# Recognizing a Loop and Helix Edge on a RidA Family Protein

The target is a RidA family protein from Rhodobacterales, and the sequence shown may be one domain of it. RidA proteins are best known for helping to clear reactive enamine and imine intermediates of metabolism.

Target sequence: MVNSIYSKNLPTHENPIPHAAKVNNLIMSSAISGKDKNTGLYSPEKESQIKIAFKYFRELLASCNCSPQDVIKIDMFFQDKNDRTLVNKFWEETYPNINLRPARHSHQSALPKGCIFQITFTALKKD

The binder is a minibinder of 64 residues, with three helices joined by short loops.

Starting binder sequence: QVKLSEEEIEEAYKLFQERLKKKGIKLSKEKEEESFKFYINALIKAYPDLDAKEIIELFKEYLQ

Folding the sequences together gives this model.
């Protein structure tokens, strides 16, 4: 049976959806973006928006009792896919060991106004 | 990149406060000022070729 996960550390979704869902040790997230939870604004500077999205990625994993090491797949969605190279410094900071990186796939997608980047992840908790 | 005068900063800050009020967002004074500085500076950095008037007009649009 699915268990819904709501995190107080992330912006509330406007649609009636959880931040993540769990069945046994399998966890899948809804979209994670760099929306400021206090103001509802997206940074106009792309690197700042991406940095905030990675912060929420880590915080949602913590709310799921997981860590980045439990992630097996990350899907990344870009308003402009040329921005995917901007992600690499945050990606390498999160996954410095090249042999322990999850799968990663970049998509070009229509995103909400002001949003340039979204993450979804699939994780398998080993405990 | 442009530096805003004291009057221009005050104008932009009032726009920011008005947007927060319209959305029903209440922040402490410290967080409000910190957030304002973050967004206005991020906008200036993203558009280094714009002058002060252009930045303020873009900020108005950004806040809509």
């Amino acid at each position: 049976m699915v268990n819904s996960i709501y995190s107080k550390n992330l912006p509330t979704h406007e649609n009636p959806i959880p931040h993540a869902a769990k069945v046994n040790n399998l966890i899948m997230s809804s979209a994670i973006s760099g929306k400021d939870k206090n103001t509802g604004l997206y940074s106009p500077e792309k690197e700042s928006q991406i940095k905030i999205a990675f912060k929420y990625f880590r915080e949602l994993l913590a709310s799921c009792n997981c860590s980045p090491q439990d992630v097996i797949k990350i899907d990344m969605f870009f308003q402009d896919k040329n921005d995917r190279t901007l992600v690499n410094k945050f990606w390498e900071e999160t996954y410095p060991n090249i042999n322990l990186r999850p799968a990663r796939h970049s998509h070009q997608s229509a995103l909400p106004k002001g949003c340039i980047f979204q993450i979804t992840f699939t994780a398998l908790k080993k405990d | 990149q442009v530096k805003l005068s004291e009057e221009e900063i005050e104008e932009a800050y009032k726009l920011f406060q008005e947007r927060l009020k319209k959305k029903g967002i209440k922040l402490s004074k410290e967080k409000e000022e910190e957030s304002f500085k973050f967004y206005i500076n991020a906008l200036i950095k993203a558009y280094p070729d714009l002058d002060a008037k252009e930045i303020i007009e873009l900020f108005k649009e950004y806040l809509q």

The site on the target is mostly loop, running from D36 to E45, with S48 and I52 on the helix that follows and K113 on a separate loop. It offers the nonpolar surfaces of L41, P44 and I52, the aromatic ring of Y42, polar groups on T39, S43 and S48, and charges on D36, E45 and K113. In the starting design, binder helix 1 places R19 near T39 and L41. Helix 2 supplies F38, Y39, A42, L43, K45 and A46 across the stretch from D36 to E45, and helix 3 sets Y62 against L41, Y42 and P44. All of these structures, and every effect on binding described below, are computed rather than measured, so each is best read as a prediction.

## 1. R19Y

The first mutant carries one substitution in binder helix 1, R19Y, and it scores above the starting design. The arginine side chain hydrogen-bonds to the backbone of target T39 and lies against target L41; the tyrosine does both as well. Elsewhere, binder L63 gains contact with L41, while binder L20 and L27 lose theirs with T39 and N38. A likely reason for the gain is that an aromatic ring suits the nonpolar L41 better than a charged chain does. R19Y becomes the current lead.

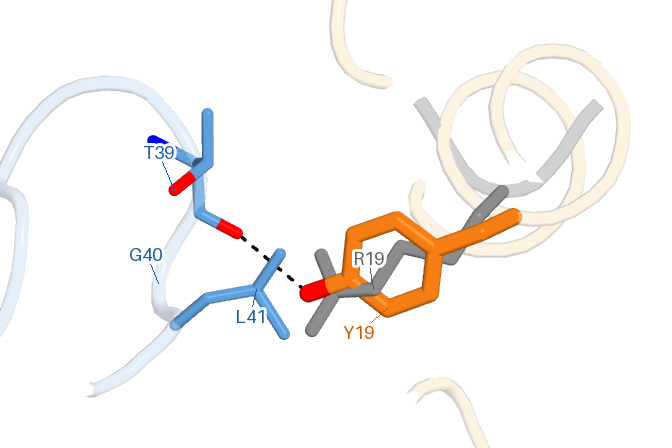
The R19Y substitution beside target T39, G40 and L41, with the old side chain in gray, the new one in orange and the target's residues in blue. Here and below, any dashes link polar atoms that lie close in one sampled model; the discussion ignores those that don't recur across predictions.

## 2. Q64M

Q64M changes the last residue of the binder, in the loop after helix 3. Its score is level with that of the current lead, which stays in place. In both versions, the backbone of residue 64 hydrogen-bonds to target K113. Because that bond does not come from the side chain, it is unsurprising that exchanging a polar side chain for a nonpolar one changes little.

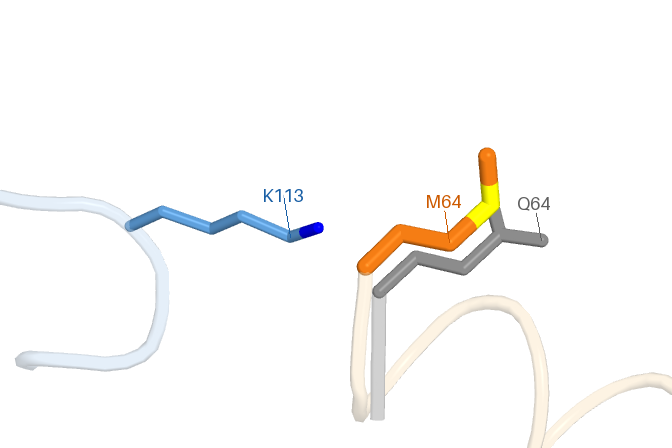
The Q64M substitution at the end of the binder, near target K113.

## 3. K45N

On helix 2, K45N replaces a long, positively charged side chain with a short, neutral one. Predicted affinity is essentially unchanged, and the lead is kept. The lysine touches target E45 and forms a salt bridge with it; the asparagine keeps the contact but not the salt bridge. The inference is that this charge pair adds little to the predicted binding.

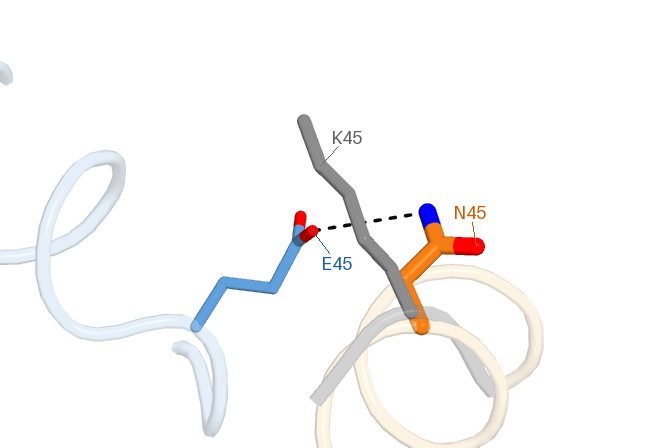
The K45N substitution facing target E45.

## 4. L63A

The next substitution, L63A, trims a side chain near the end of helix 3, and the mutant is inferior to the current lead by the score. Leucine rests on target L41, whereas alanine only grazes it. Binder Y62 also loses its hydrogen bond to the backbone of target Y42. New contacts from binder F16 to T39, L27 to N38 and A46 to P44 do not make up the difference. The loss of nonpolar surface against L41 probably contributes. The substitution is dropped.

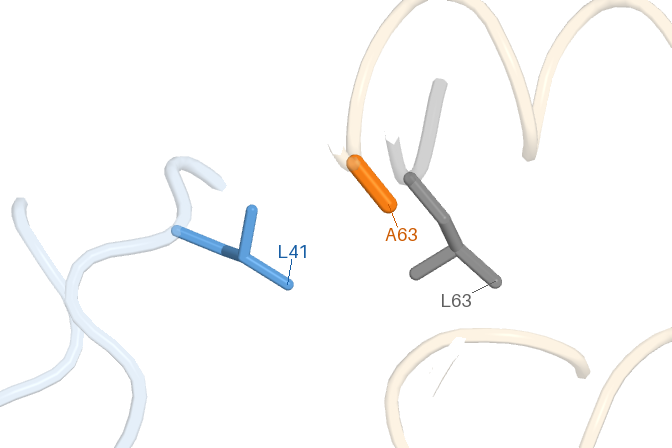
The L63A substitution next to target L41.

## 5. Y39K

Y39K puts lysine in the middle of helix 2, and predicted affinity falls sharply. In the lead, Y39 hydrogen-bonds to target D36 and T39 and lies against D36, T39 and L41. For the mutant, the modelled placement on the target is too uncertain to say what lysine touches. Lysine could in principle attract the negative charge of D36, but it has no aromatic ring to cover L41, which may be part of the problem. The lead keeps its tyrosine.

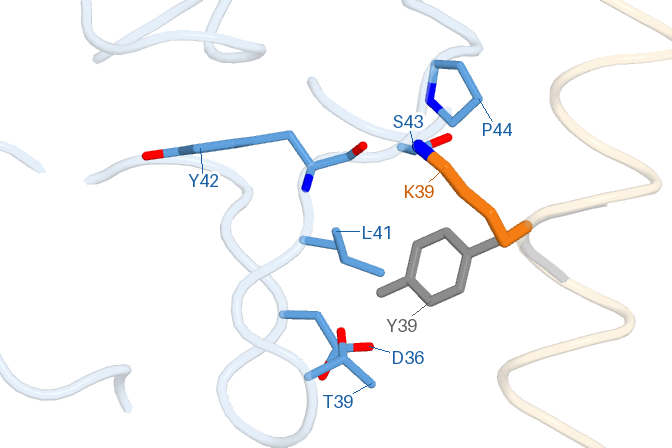
The Y39K substitution laid onto the earlier design's pose, near target D36, T39, L41, Y42, S43 and P44.

## 6. L58A

L58A shortens a side chain in helix 3, and the mutant scores above the current lead. Neither the leucine nor the alanine has a lasting contact with the target, so the interface does not explain the gain. An effect within the binder itself is possible, but the contacts cannot show it. L58A joins R19Y in the new lead.

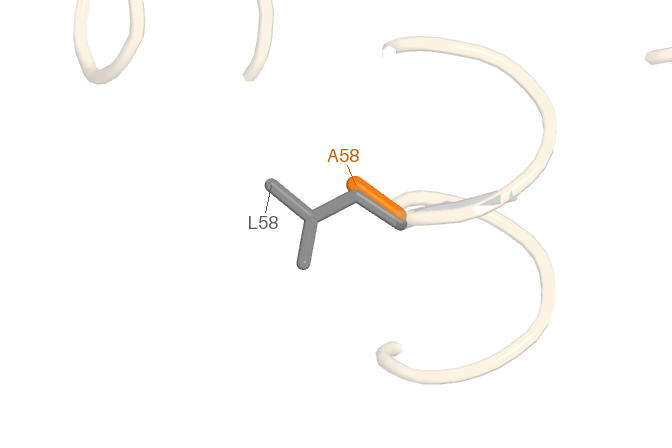
The L58A substitution on binder helix 3, where no target residue is close enough to be drawn.

## 7. F16M

In helix 1, F16M exchanges an aromatic side chain for a flexible nonpolar one. The mutant scores below the current lead. Phenylalanine makes only slight contact with target T39 and L41, while methionine settles more fully on L41. On contacts alone the mutant might look like the stronger one, so they leave its lower score unexplained. F16 stays.

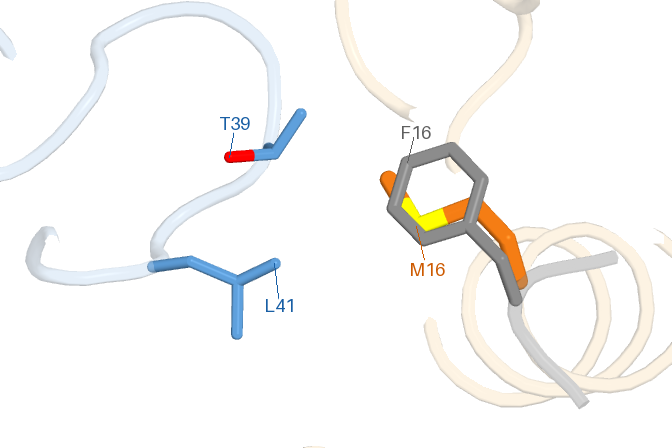
The F16M substitution near target T39 and L41.

## 8. K45L

K45L returns to helix 2, this time with a nonpolar side chain, and the score barely moves. In the present lead, K45 touches target E45 without the salt bridge seen earlier, and the leucine touches E45 too. As with asparagine, removing the positive charge costs nothing noticeable in the prediction. The lead is unchanged.

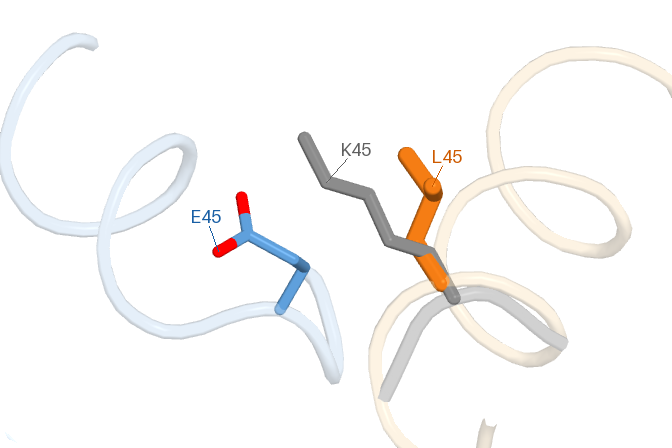
The K45L substitution facing target E45.

## 9. L63R

L63R places a long, positively charged side chain where helix 3 meets target L41. Predicted affinity is much lower than for the current lead. The leucine's close contact with L41 shrinks to a slight one, and a new contact between binder A46 and target P44 does not rescue the mutant. Arginine is larger than alanine yet does no better here, which suggests that nonpolar character matters at this position as well as size. L63 is retained.

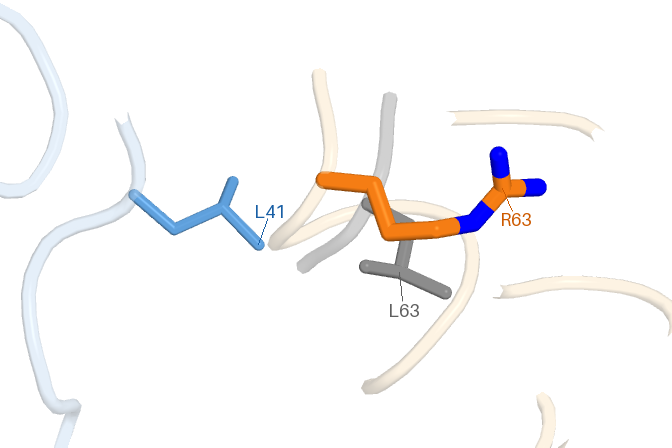
The L63R substitution next to target L41.

## 10. Y62H

Also in helix 3, Y62H gives a mutant that matches the current lead by the score. Tyrosine lies against target L41 and P44 and hydrogen-bonds to the backbone of target Y42; histidine keeps only faint contact with L41 and P44. Binder Y39 loses its hydrogen bond to D36 but gains contact with P44, while F16 reaches T39 and A46 reaches P44. These gains may offset the losses, though the contacts cannot settle it. The lead stands.

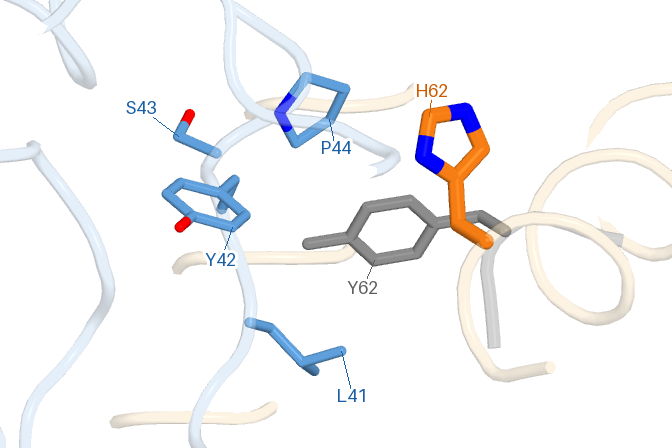
The Y62H substitution near target L41, Y42, S43 and P44.

## 11. A42D

A42D introduces a negatively charged side chain on helix 2, and predicted affinity rises. The alanine touches only target P44. The aspartate still does so, and adds contact with E45 and hydrogen bonds to S43 and S48. Two polar partners for a polar side chain plausibly account for the gain, even with the like charge of E45 nearby. The new lead carries R19Y, L58A and A42D.

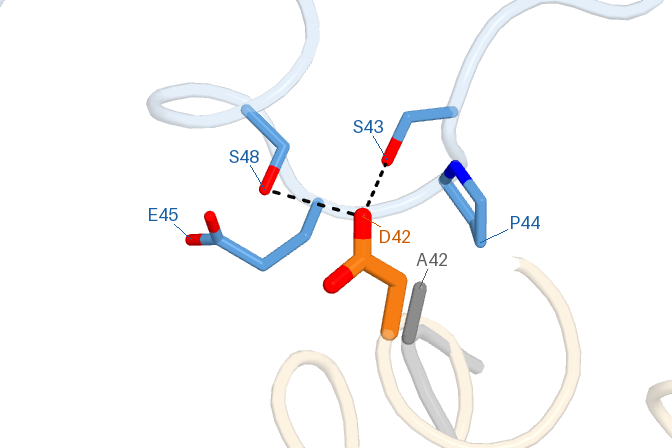
The A42D substitution among target S43, P44, E45 and S48.

## 12. Y62F

Y62F removes only a hydroxyl group from the helix 3 tyrosine, and the mutant is superior to the current lead by the score. The hydrogen bond to the backbone of target Y42 disappears. In its place, the phenylalanine lies against Y42 itself while keeping its contacts with L41 and P44. A plausible reading is that a wholly nonpolar ring suits this patch, and that the lost hydrogen bond was worth little. Y62F is added to the lead.

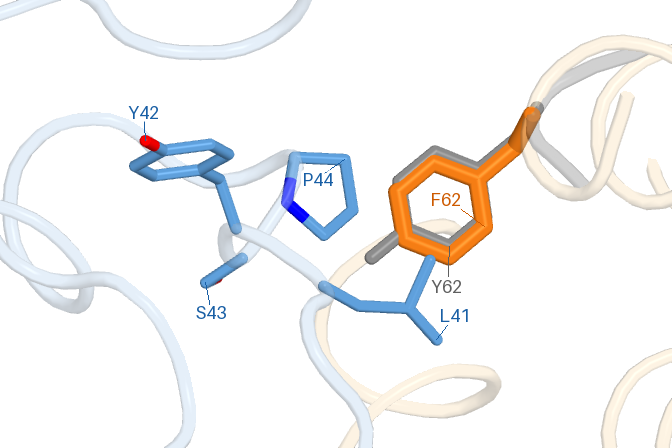
The Y62F substitution near target L41, Y42, S43 and P44.

## 13. F16V

F16V shortens the helix 1 side chain and removes its ring, and the mutant scores below the current lead. The slight contacts of F16 with target T39 and L41 vanish. Binder Y19 gains contact with T39 and L27 with N38, without restoring the score. Valine may simply be too small to reach the target from here, but methionine also scored lower while touching L41 more, so reach cannot be the whole story. F16 remains.

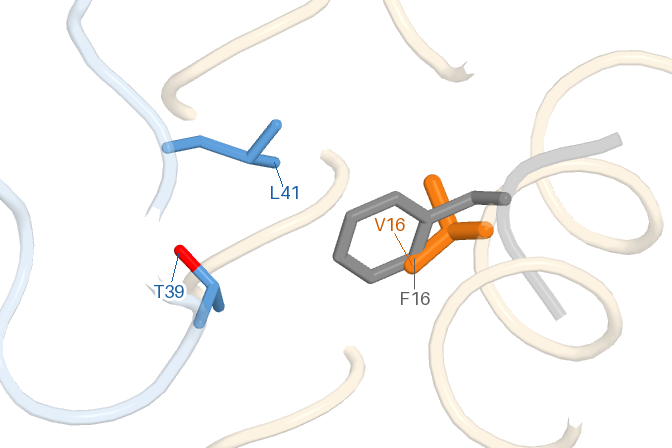
The F16V substitution near target T39 and L41.

## 14. A46V

A46V adds a little nonpolar bulk on helix 2, and predicted affinity is about the same. Both side chains touch target E45, and binder L27 gains contact with N38. The extra bulk is tolerated but brings no visible benefit, perhaps because a charged neighbor offers it little. The lead keeps alanine.

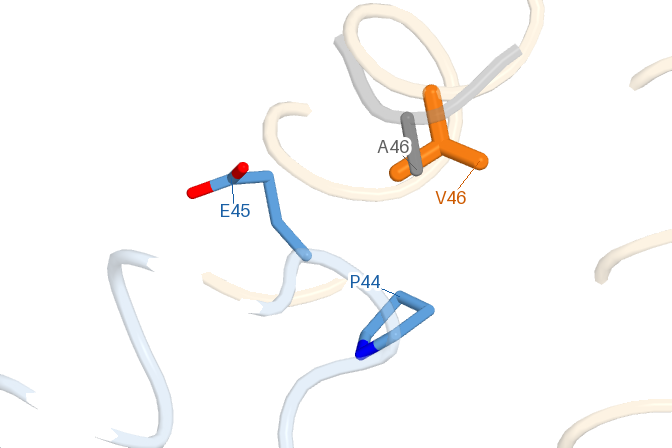
The A46V substitution near target P44 and E45.

## 15. K45Y

With K45Y, a bulky aromatic side chain faces target E45 from helix 2. The mutant is inferior to the current lead by the score. Tyrosine touches E45 just as lysine does, so the listed contacts do not explain the drop. The lead retains K45.

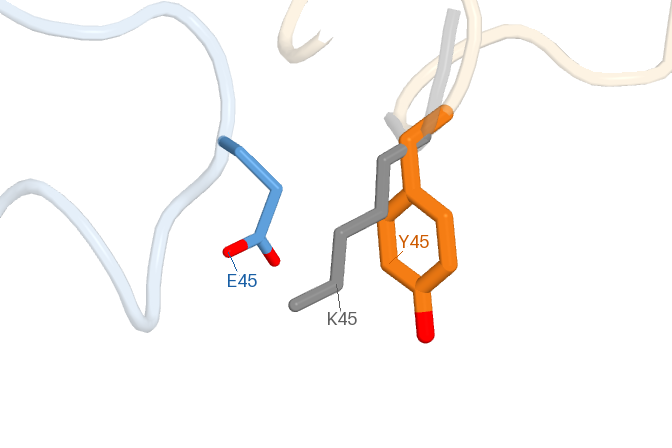
The K45Y substitution facing target E45.

## 16. K45H

K45H tries a smaller ring at the same position, and predicted affinity is again lower than for the current lead. Here the contact with target E45 does weaken, from firm to slight. That may contribute, although tyrosine scored lower with its contact intact. Lysine stays.

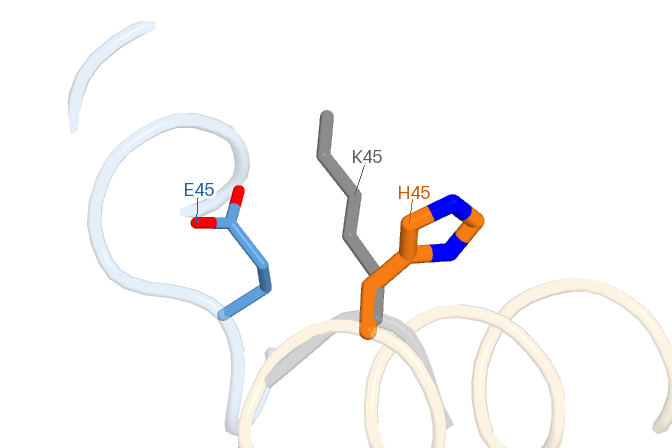
The K45H substitution facing target E45.

## 17. S35Q

Near the start of helix 2, S35Q lengthens a polar side chain, and the mutant scores below the current lead. Serine only brushes target T39, whereas glutamine makes fuller contact with it. At the same time, binder Y39 loses its contact with D36. The new contact may come at the expense of a more useful neighbor. The substitution is not kept.

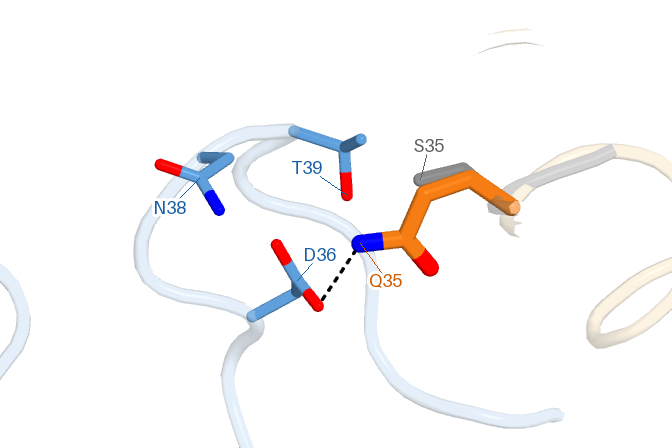
The S35Q substitution near target D36, N38 and T39.

## 18. F38Y

F38Y adds a hydroxyl group to a helix 2 phenylalanine, and predicted affinity falls. F38 lies firmly against target S43 and I52; the tyrosine touches S43, S48 and I52 only lightly. A polar group is probably a poor match for the nonpolar I52. F38 is kept.

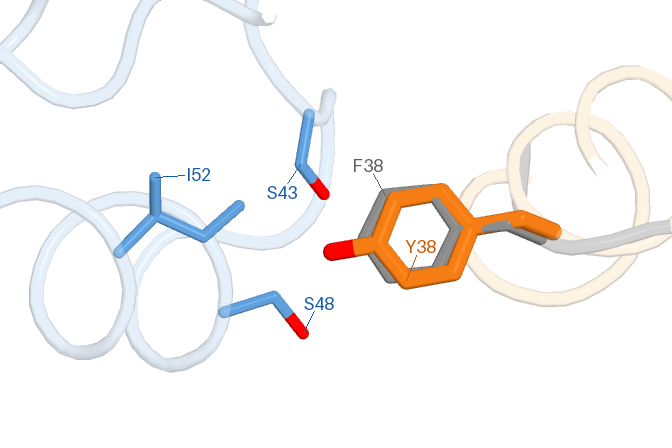
The F38Y substitution near target S43, S48 and I52.

## 19. Y19Q

Y19Q revisits the first position with a polar side chain that has no ring, and the mutant scores below the current lead. The tyrosine's hydrogen bond to the backbone of target T39 and its contact with L41 are both lost, and glutamine makes no lasting contact of its own. Contacts from binder Y39 to T39, F62 to Y42 and L63 to L41 go as well. Polarity without an aromatic surface seems not to be enough here. Y19 stays.

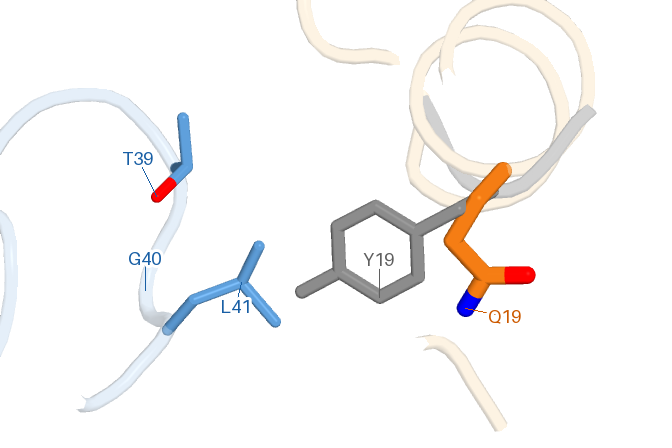
The Y19Q substitution near target T39, G40 and L41.

## The best design

The best design is therefore the lead that carries R19Y, L58A, A42D and Y62F. Its predicted affinity is far higher than that of the starting design, and its interface is modelled with confidence.

Final binder sequence: QVKLSEEEIEEAYKLFQEYLKKKGIKLSKEKEEESFKFYINDLIKAYPDLDAKEIIEAFKEFLQ

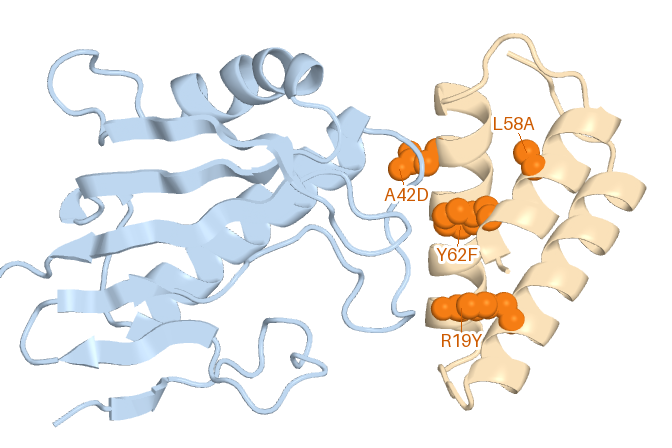
The whole final complex, with the target in pale blue, the binder in pale orange and the side chains that differ from the start as orange spheres.

## What this target wants from a binder

The predictions favor a nonpolar and aromatic surface over target L41, Y42 and P44, with hydrogen bonds at its edges. Position 39 appears to need tyrosine, which combines a ring with hydrogen bonds to D36 and T39, though lysine is the only alternative tried. Position 19 also favors tyrosine, over both arginine and glutamine. At position 63, leucine is preferred for covering L41: alanine is worse, and arginine much worse. Position 62 favors phenylalanine over tyrosine, while histidine merely equals tyrosine. Position 38 favors phenylalanine, whose plain ring faces S43 and I52.

Position 42 is the place for a small acidic side chain, where aspartate can hydrogen-bond to S43 and S48. Position 45 is more permissive: lysine, asparagine and leucine score alike, so a salt bridge to E45 is not essential, but tyrosine and histidine are best avoided. Alanine and valine are interchangeable at position 46, as are glutamine and methionine at position 64.

Some preferences lack an explanation in the contacts. Phenylalanine is favored at position 16 despite touching the target only slightly, and alanine is favored at position 58 without touching it at all. Serine at position 35 is better left short. Overall, the predictions favor keeping charge away from L41, placing polar groups where S43, S48 or T39 can meet them, and not assuming that more contact means stronger binding.